# An antibody Fv against a bacterial four helix bundle protein

A phenylalanine stood out on the helical surface of the target, a bacterial four helix bundle protein. Side chains from both chains of the starting antibody Fv gathered around its ring, which lay beside a tryptophan and among a run of acidic residues.

Target sequence: MKDLKIRTQNFSFECWELCKLIPKSREFDAWVRQLIRSSSSVGANYRAACRAKSDKDFINKLKIVEEELDESMFWLEMFQKTEINEKNNLNVLLKEANELLAITVSSIMTVRKRLNQIS

Starting Fv: VH: QVQLVQSGAEVKKPGASVKVSCKASGYTFTSYPIHWVRQAPGQGLEWVGWILTNEGITFYAQKFRGRVTMTRDTSISTAYMELSRLRSDDTAVYYCARHLTRKMRGPFAYWGRGTLVTVSS VL: QAVLTQPPSVSGAPGQRVTISCTGSSSNIGAGYALHWYQQLPGTAPKLLIYGYDERASGVPDRFSGSKSGTSASLAITGLQAEDEADYYCQSFDSSSLEWVFGGGTQLTVL

Predicted complex (target, then binder):
Amino acid sequence: MKDLKIRTQNFSFECWELCKLIPKSREFDAWVRQLIRSSSSVGANYRAACRAKSDKDFINKLKIVEEELDESMFWLEMFQKTEINEKNNLNVLLKEANELLAITVSSIMTVRKRLNQIS
Amino acid sequence: QVQLVQSGAEVKKPGASVKVSCKASGYTFTSYPIHWVRQAPGQGLEWVGWILTNEGITFYAQKFRGRVTMTRDTSISTAYMELSRLRSDDTAVYYCARHLTRKMRGPFAYWGRGTLVTVSS
Amino acid sequence: QAVLTQPPSVSGAPGQRVTISCTGSSSNIGAGYALHWYQQLPGTAPKLLIYGYDERASGVPDRFSGSKSGTSASLAITGLQAEDEADYYCQSFDSSSLEWVFGGGTQLTVL
Repeated sequence: MKDLKIRTQNFSFECWELCKLIPKSREFDAWVRQLIRSSSSVGANYRAACRAKSDKDFINKLKIVEEELDESMFWLEMFQKTEINEKNNLNVLLKEANELLAITVSSIMTVRKRLNQIS
Repeated sequence: QVQLVQSGAEVKKPGASVKVSCKASGYTFTSYPIHWVRQAPGQGLEWVGWILTNEGITFYAQKFRGRVTMTRDTSISTAYMELSRLRSDDTAVYYCARHLTRKMRGPFAYWGRGTLVTVSS
Repeated sequence: QAVLTQPPSVSGAPGQRVTISCTGSSSNIGAGYALHWYQQLPGTAPKLLIYGYDERASGVPDRFSGSKSGTSASLAITGLQAEDEADYYCQSFDSSSLEWVFGGGTQLTVL
């Protein structure tokens, strides 16, 4: 889990670095604010999941991570459809978000299976 | 409970405008976008556009650009859709809708009852 | 012209199985975006039935199911009942237009 704690934090920072390169406009500024919020929430909620009090609490925290990764991917894909000159950065971030999402879903399923055995 | 309560039916003449409201309750209004969907009599569902309620930023379906304006008032948790230069083929029920969760490509789980707008000469 | 294509009507007898198809493209279903199904009874707002291809919404009986194949999706209804007589719509996001798009709708008649 050390790698995921670092990876989610780095994802948050890299989205913030991308956002500094987005041209300013009323619409882009709004999208930037959404992406910064959702991507920062990924890192913060993964850290909270690492300190979860129970398996149910862990699943709840990871469901938040899943939702914030999905939202981050949505805004990255919106930027990708525009004419901004950051296509490689967008592709790298989208690939990382997709990998983190797959790991997050897999972790939820593993813990759910454990909860079903206990109950 | 999430509720979306829409304004009442409207009868308009061609060339007029109509403004439909959608009052949200049971959740934090600024945390979810509001979508607008219409349905002409005997026809299918048609997405009109959406508003990002925290920012007031909109995106309209190509068909409605130039005639539709979506706004909101966060102090009363209310979204609005205004359609101008009305034609008879704008006669439809207009729905507001919200996603099930914060997943942006998730389903529309909560719907208003719809507002019938009738455009006739 | 609906971006998602559905048959305009299907019918079945009580107790039978019916399927409703929804065909999209590489910019929606083929891009891996979620697809959702709505039931609309006469005079009412649409009601979420299935989301993410195969997840049932709360309160939806398990005789309703959904599936995906390539750029198409299917809604299946088994043990058909009179109250299933309704219009059914599929919906997804479309990356080419950046719009949420609905299928043209399918009228289900229970004979």

Every structure and every effect on binding described here was predicted by computation, not measured. The prefixes H: and L: mark the antibody's heavy and light chains, and unprefixed residues belong to the target. Numbering is sequential along each chain and follows no antibody convention.

At the start, that phenylalanine, F74, touched H:W50, H:M104, H:R105, L:F93 and L:W100. CDR-H3 followed the acidic stretch from E66 to E77, CDR-H2 reached A30, R33, Q34 and W75, and CDR-L3 lay by M78 and K81. Each design was made from the incumbent, the best design so far, and compared with it.

## 1. H:L52->Y/H:N54->L

The CDR-H2 replacements H:L52->Y/H:N54->L were predicted to be neutral together, and the starting Fv remained the incumbent. Tyrosine kept the old leucine's packing against Q34 and W75 and added a hydrogen bond to E71. The new H:L54, lacking a polar side chain, gave up asparagine's hydrogen bond to Q34, and H:E55 lost its own bond to that residue. Gains and losses may have cancelled.

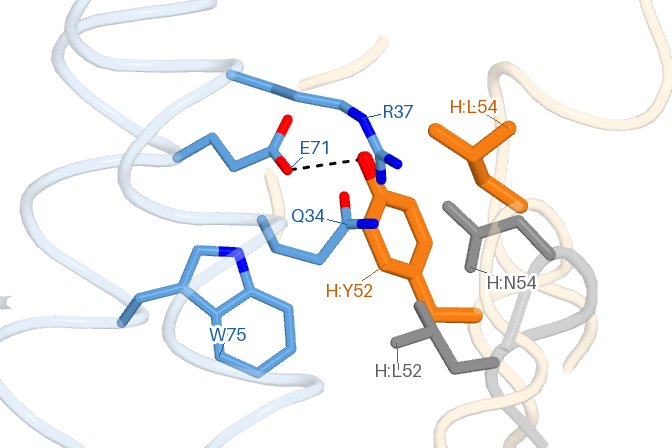
H:L52->Y/H:N54->L, with old side chains in gray, new ones in orange, and target residues Q34, R37, E71 and W75 in blue. Throughout, dashed lines are the polar contacts of just the one model drawn; the text follows the consensus of the predictions, so the two can differ.

## 2. H:R105->V

With H:R105->V in CDR-H3, the Fv was predicted to bind far more weakly, and the replacement was dropped. Arginine had lain against F74 and formed a salt bridge with E77. The variant could not be placed reliably on the target, so its contacts were unknown. A short, branched, nonpolar valine presumably offered neither the reach nor the polar group needed to engage E77.

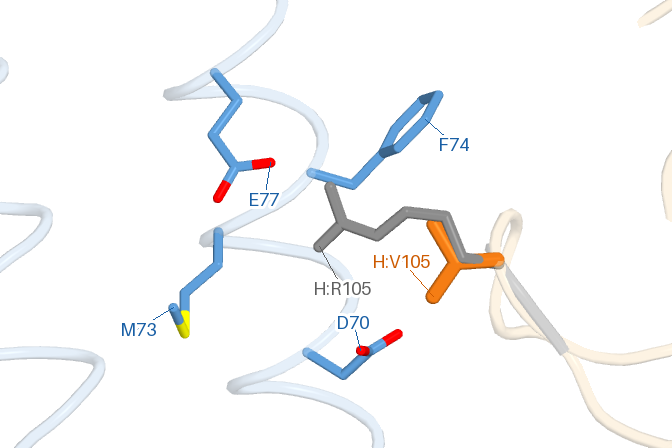
H:R105->V, laid onto the earlier design's pose, beside D70, M73, F74 and E77.

## 3. H:I57->V/H:R105->Y

The pair H:I57->V/H:R105->Y was predicted to stabilize the complex, and this design became the incumbent. In CDR-H2, valine touched R26 and A30 just as isoleucine had. In CDR-H3, tyrosine exchanged the salt bridge to E77 for a hydrogen bond and extended the packing from F74 to M73. A ring with a polar tip plausibly suited this hydrophobic patch bordered by acids, although neither replacement was tested alone.

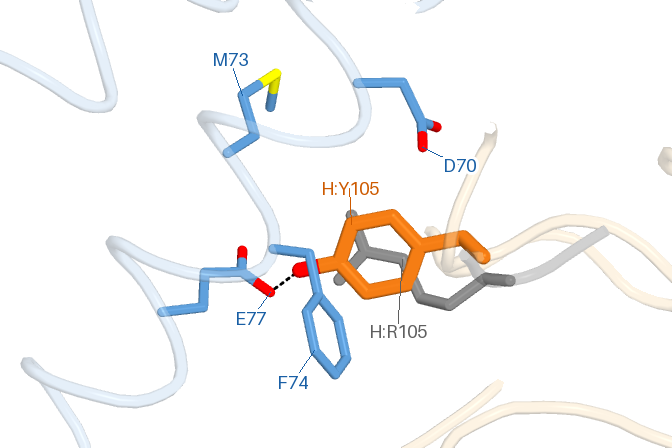
H:R105->Y with target residues D70, M73, F74 and E77.

## 4. H:Y105->H

H:Y105->H was computed to be favorable, and it was carried forward with H:V57 in the new incumbent. Histidine preserved the contacts with M73 and F74 and the hydrogen bond to E77. It also settled against D70, hydrogen bonding to it through both backbone and side chain. Elsewhere, H:T101 met E67 and H:V57 left R26. The compact imidazole, with a nitrogen on either side, seemed able to bridge the flanking acids while still covering the nonpolar surface between them.

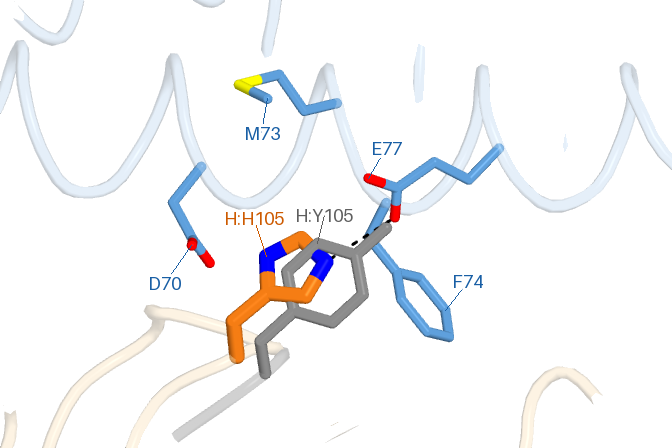
H:Y105->H among D70, M73, F74 and E77.

## 5. H:M104->F/H:H105->Y

Together, H:M104->F/H:H105->Y were predicted to be strongly deleterious, and the incumbent stood. Phenylalanine retained methionine's backbone hydrogen bond to D70 and its packing against E71 and F74, and also reached W75. However, H:W50 lost W75, and H:E55 lost A30 and its bond to Q34. Tyrosine let go of D70 and M73. Undoing the histidine probably explained part of the cost, and the rigid phenyl ring may have displaced CDR-H2.

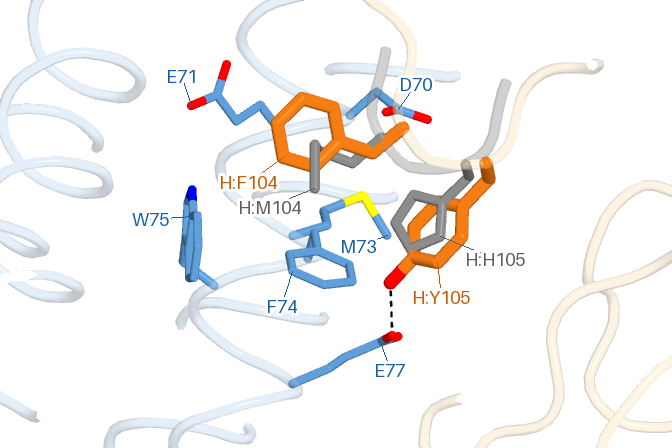
H:M104->F/H:H105->Y with D70, E71, M73, F74, W75 and E77.

## 6. H:R102->Q

The CDR-H3 replacement H:R102->Q was predicted to destabilize the complex greatly and was not kept. Arginine had formed a salt bridge with E71 while sitting near the positive R37. Glutamine removed that possible repulsion but only grazed E67, E68 and E71. The salt bridge apparently mattered much more than the nearby like charge.

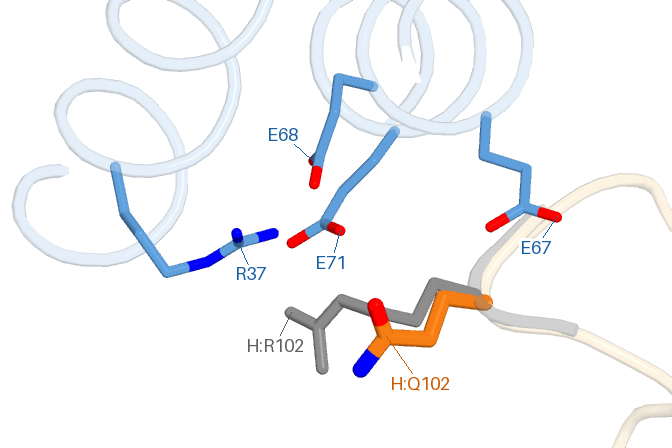
H:R102->Q near R37, E67, E68 and E71.

## 7. H:R102->E

Reversing the charge with H:R102->E was computed to be highly unfavorable, so arginine stayed. Glutamate lost the bridge to E71 and found no lasting partner, not even R37. Its neighbor H:K103 picked up a salt bridge to E68, while CDR-H2 lost contacts with F74 and Q34. The likely trouble was a carboxylate facing the acidic cluster of E67, E68 and E71.

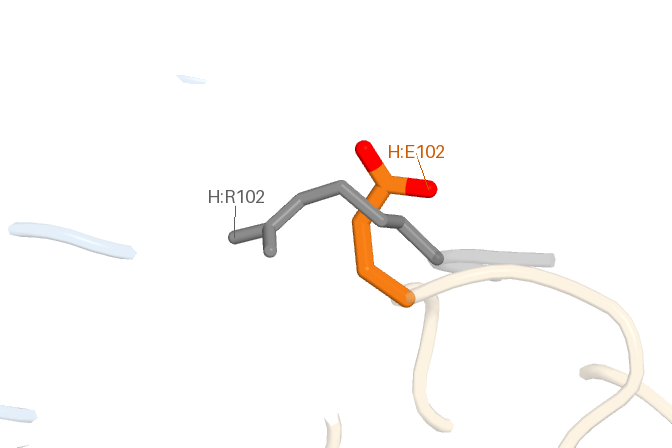
H:R102->E, with the old binder laid onto the new pose and no target residue near enough to draw.

## 8. H:M104->F/H:H105->R

The design carrying H:M104->F/H:H105->R was predicted to bind much more weakly and was set aside. Arginine formed salt bridges with D70 and E77 and a hydrogen bond to the D70 backbone, but lacked histidine's packing against D70 and M73. Phenylalanine again reached W75, accompanied by the same losses at H:W50 and H:E55 as in design 5. New salt bridges evidently could not make up for the altered fit, though each replacement's share remained uncertain.

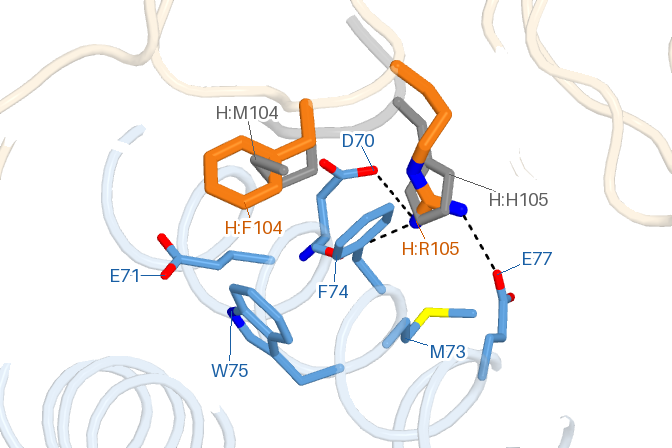
H:M104->F/H:H105->R beside D70, E71, M73, F74, W75 and E77.

## 9. L:S96->Q

In CDR-L3, L:S96->Q left predicted binding essentially unchanged, and the incumbent was retained. Serine had only brushed K81, and the longer glutamine did no more. The position appeared to lie at the rim of the interface, where a polar side chain can stay mostly in water.

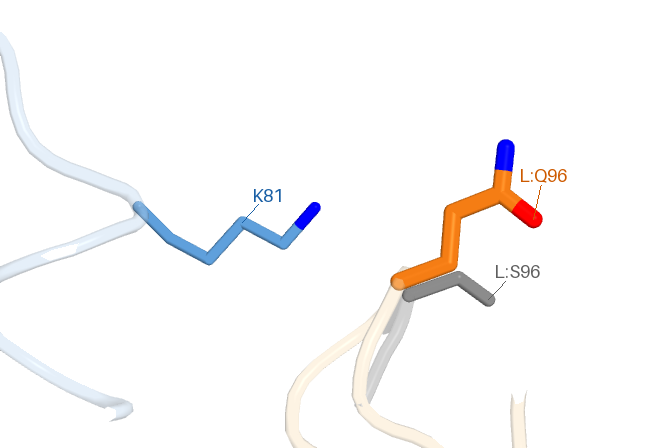
L:S96->Q next to K81.

## 10. L:S96->E

L:S96->E was predicted to be neutral and was not carried forward. Glutamate turned serine's glancing contact with K81 into a salt bridge. Exposed ion pairs often yield little, because water already solvates both charges and pairing restricts flexible side chains. That may explain why this bridge counted for so much less than the one between H:R102 and E71.

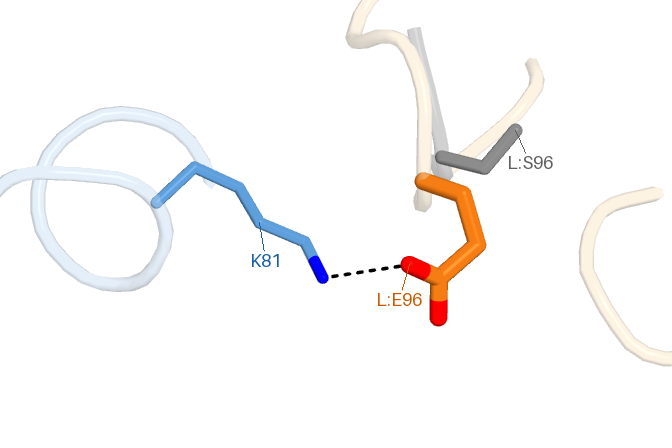
L:S96->E next to K81.

## 11. H:T101->S/H:M104->F

The CDR-H3 pair H:T101->S/H:M104->F was computed to be unfavorable, leaving the incumbent in place. Without threonine's methyl group, serine scarcely reached E67. Phenylalanine added W75 to methionine's contacts, but H:H105 lost M73, and both H:E55 and H:V57 lost A30. Every design containing H:F104 had fared worse, suggesting that flexible methionine fitted better, although phenylalanine was never introduced alone.

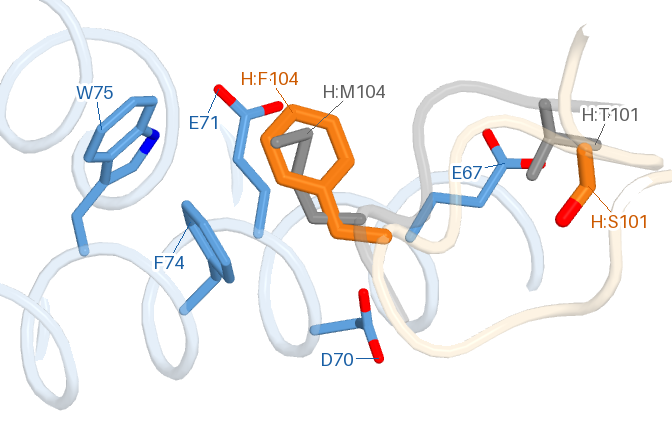
H:T101->S/H:M104->F with E67, D70, E71, F74 and W75.

## 12. H:L52->F/L:F93->V

Changing both chains through H:L52->F/L:F93->V was predicted to destabilize the complex severely, and neither replacement was kept. H:F52 lay against E71 and W75 but gave up leucine's contact with Q34. In CDR-L3, L:F93 had rested against F74, whereas valine made no consistent contact with the target. Opening a gap beside F74 was a plausible cause, but it could not be separated from the heavy-chain change.

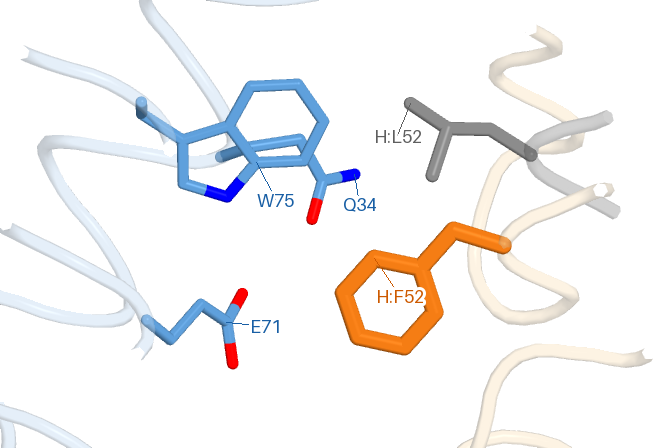
H:L52->F with Q34, E71 and W75.

## 13. L:F93->R

On its own, L:F93->R was predicted to be deleterious, so phenylalanine remained. Arginine still touched F74 and added a salt bridge to E77. Meanwhile, L:Y33 in CDR-L1 lost its hydrogen bond to E77, H:H105 lost M73, and H:T101 lost E67. The new charge seemed to compete for an acid that already had partners, and arginine may have covered F74 less well than an aromatic ring.

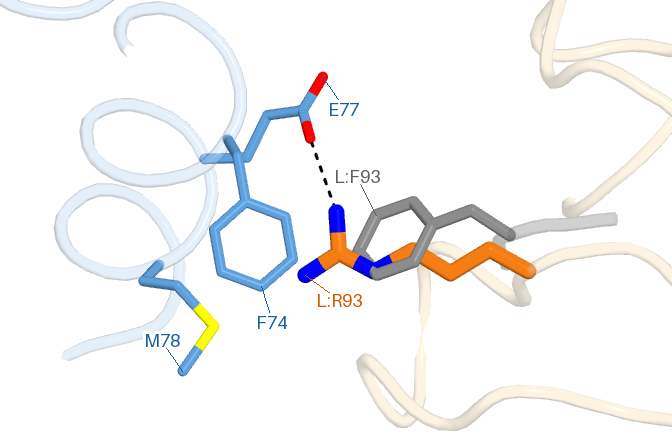
L:F93->R beside F74, E77 and M78.

## 14. H:L52->S/L:S96->E

After H:L52->S/L:S96->E, the Fv was predicted to bind far more weakly, and the incumbent held. Serine lost leucine's packing against W75 and only skimmed Q34, while H:E55 and H:V57 came away from A30. This time L:E96 hardly met K81. Because that replacement had been neutral alone, the loss of hydrophobic bulk at H:L52 was the likelier cause.

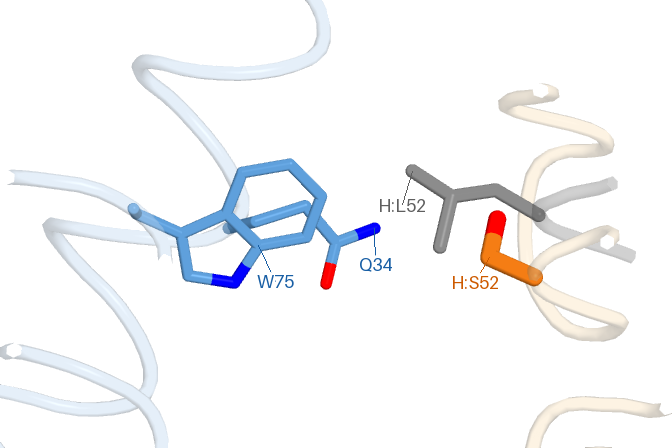
H:L52->S with Q34 and W75.

## 15. H:L52->G/H:H105->W

The combination H:L52->G/H:H105->W was computed to be very unfavorable and was discarded. No dependable model of the complex emerged, so contacts could not explain the result. Glycine removed the side chain that had covered Q34 and W75, and tryptophan may have been too large for histidine's place between D70 and E77. Either or both could have been responsible.

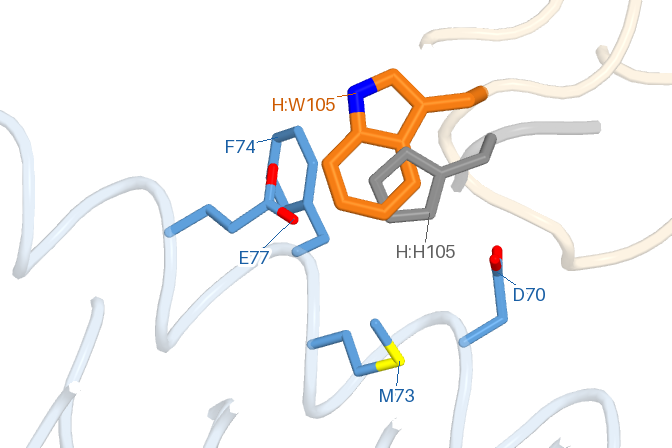
H:H105->W, laid onto the earlier design's pose, near D70, M73, F74 and E77.

## What this target wants from a binder

Design 4 was the best overall. It differed from the start by H:I57->V/H:R105->H and was predicted to bind far more tightly, with a confidently modelled interface.

Final Fv: VH: QVQLVQSGAEVKKPGASVKVSCKASGYTFTSYPIHWVRQAPGQGLEWVGWILTNEGVTFYAQKFRGRVTMTRDTSISTAYMELSRLRSDDTAVYYCARHLTRKMHGPFAYWGRGTLVTVSS VL: QAVLTQPPSVSGAPGQRVTISCTGSSSNIGAGYALHWYQQLPGTAPKLLIYGYDERASGVPDRFSGSKSGTSASLAITGLQAEDEADYYCQSFDSSSLEWVFGGGTQLTVL

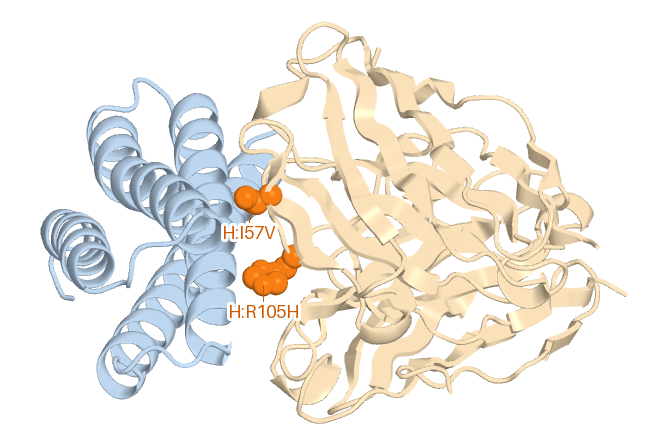
The whole final complex, with the target in pale blue, the binder in pale orange, and the side chains from H:I57->V/H:R105->H as orange spheres.

The predictions favored a hydrophobic enclosure for F74, edged with polar partners for the surrounding acids. CDR-H3 supplied much of both. H:H105 was the best residue tried at its position, a compact ring that covered M73 and F74 while hydrogen bonding to D70 and E77. H:R102 provided a long, positive side chain for E71, and flexible H:M104 appeared preferable to phenylalanine.

Around that loop, the predictions favored aromatic L:F93 against F74 and a sizeable hydrophobic side chain at H:L52 against Q34 and W75, where tyrosine was tolerated in one paired design. H:W50, H:E55, H:K103, L:Y33 and L:L98 also contacted the target but were never varied. The rim position L:S96 accepted glutamine or glutamate without predicted gain.

The predictions argued against neutralizing or reversing the charge of H:R102, putting valine in place of H:H105, or substituting arginine for L:F93. Paired replacements also cautioned against shrinking H:L52 or L:F93. Overall, they favored preserving the fit around F74 and W75 over adding salt bridges or bulk at its expense.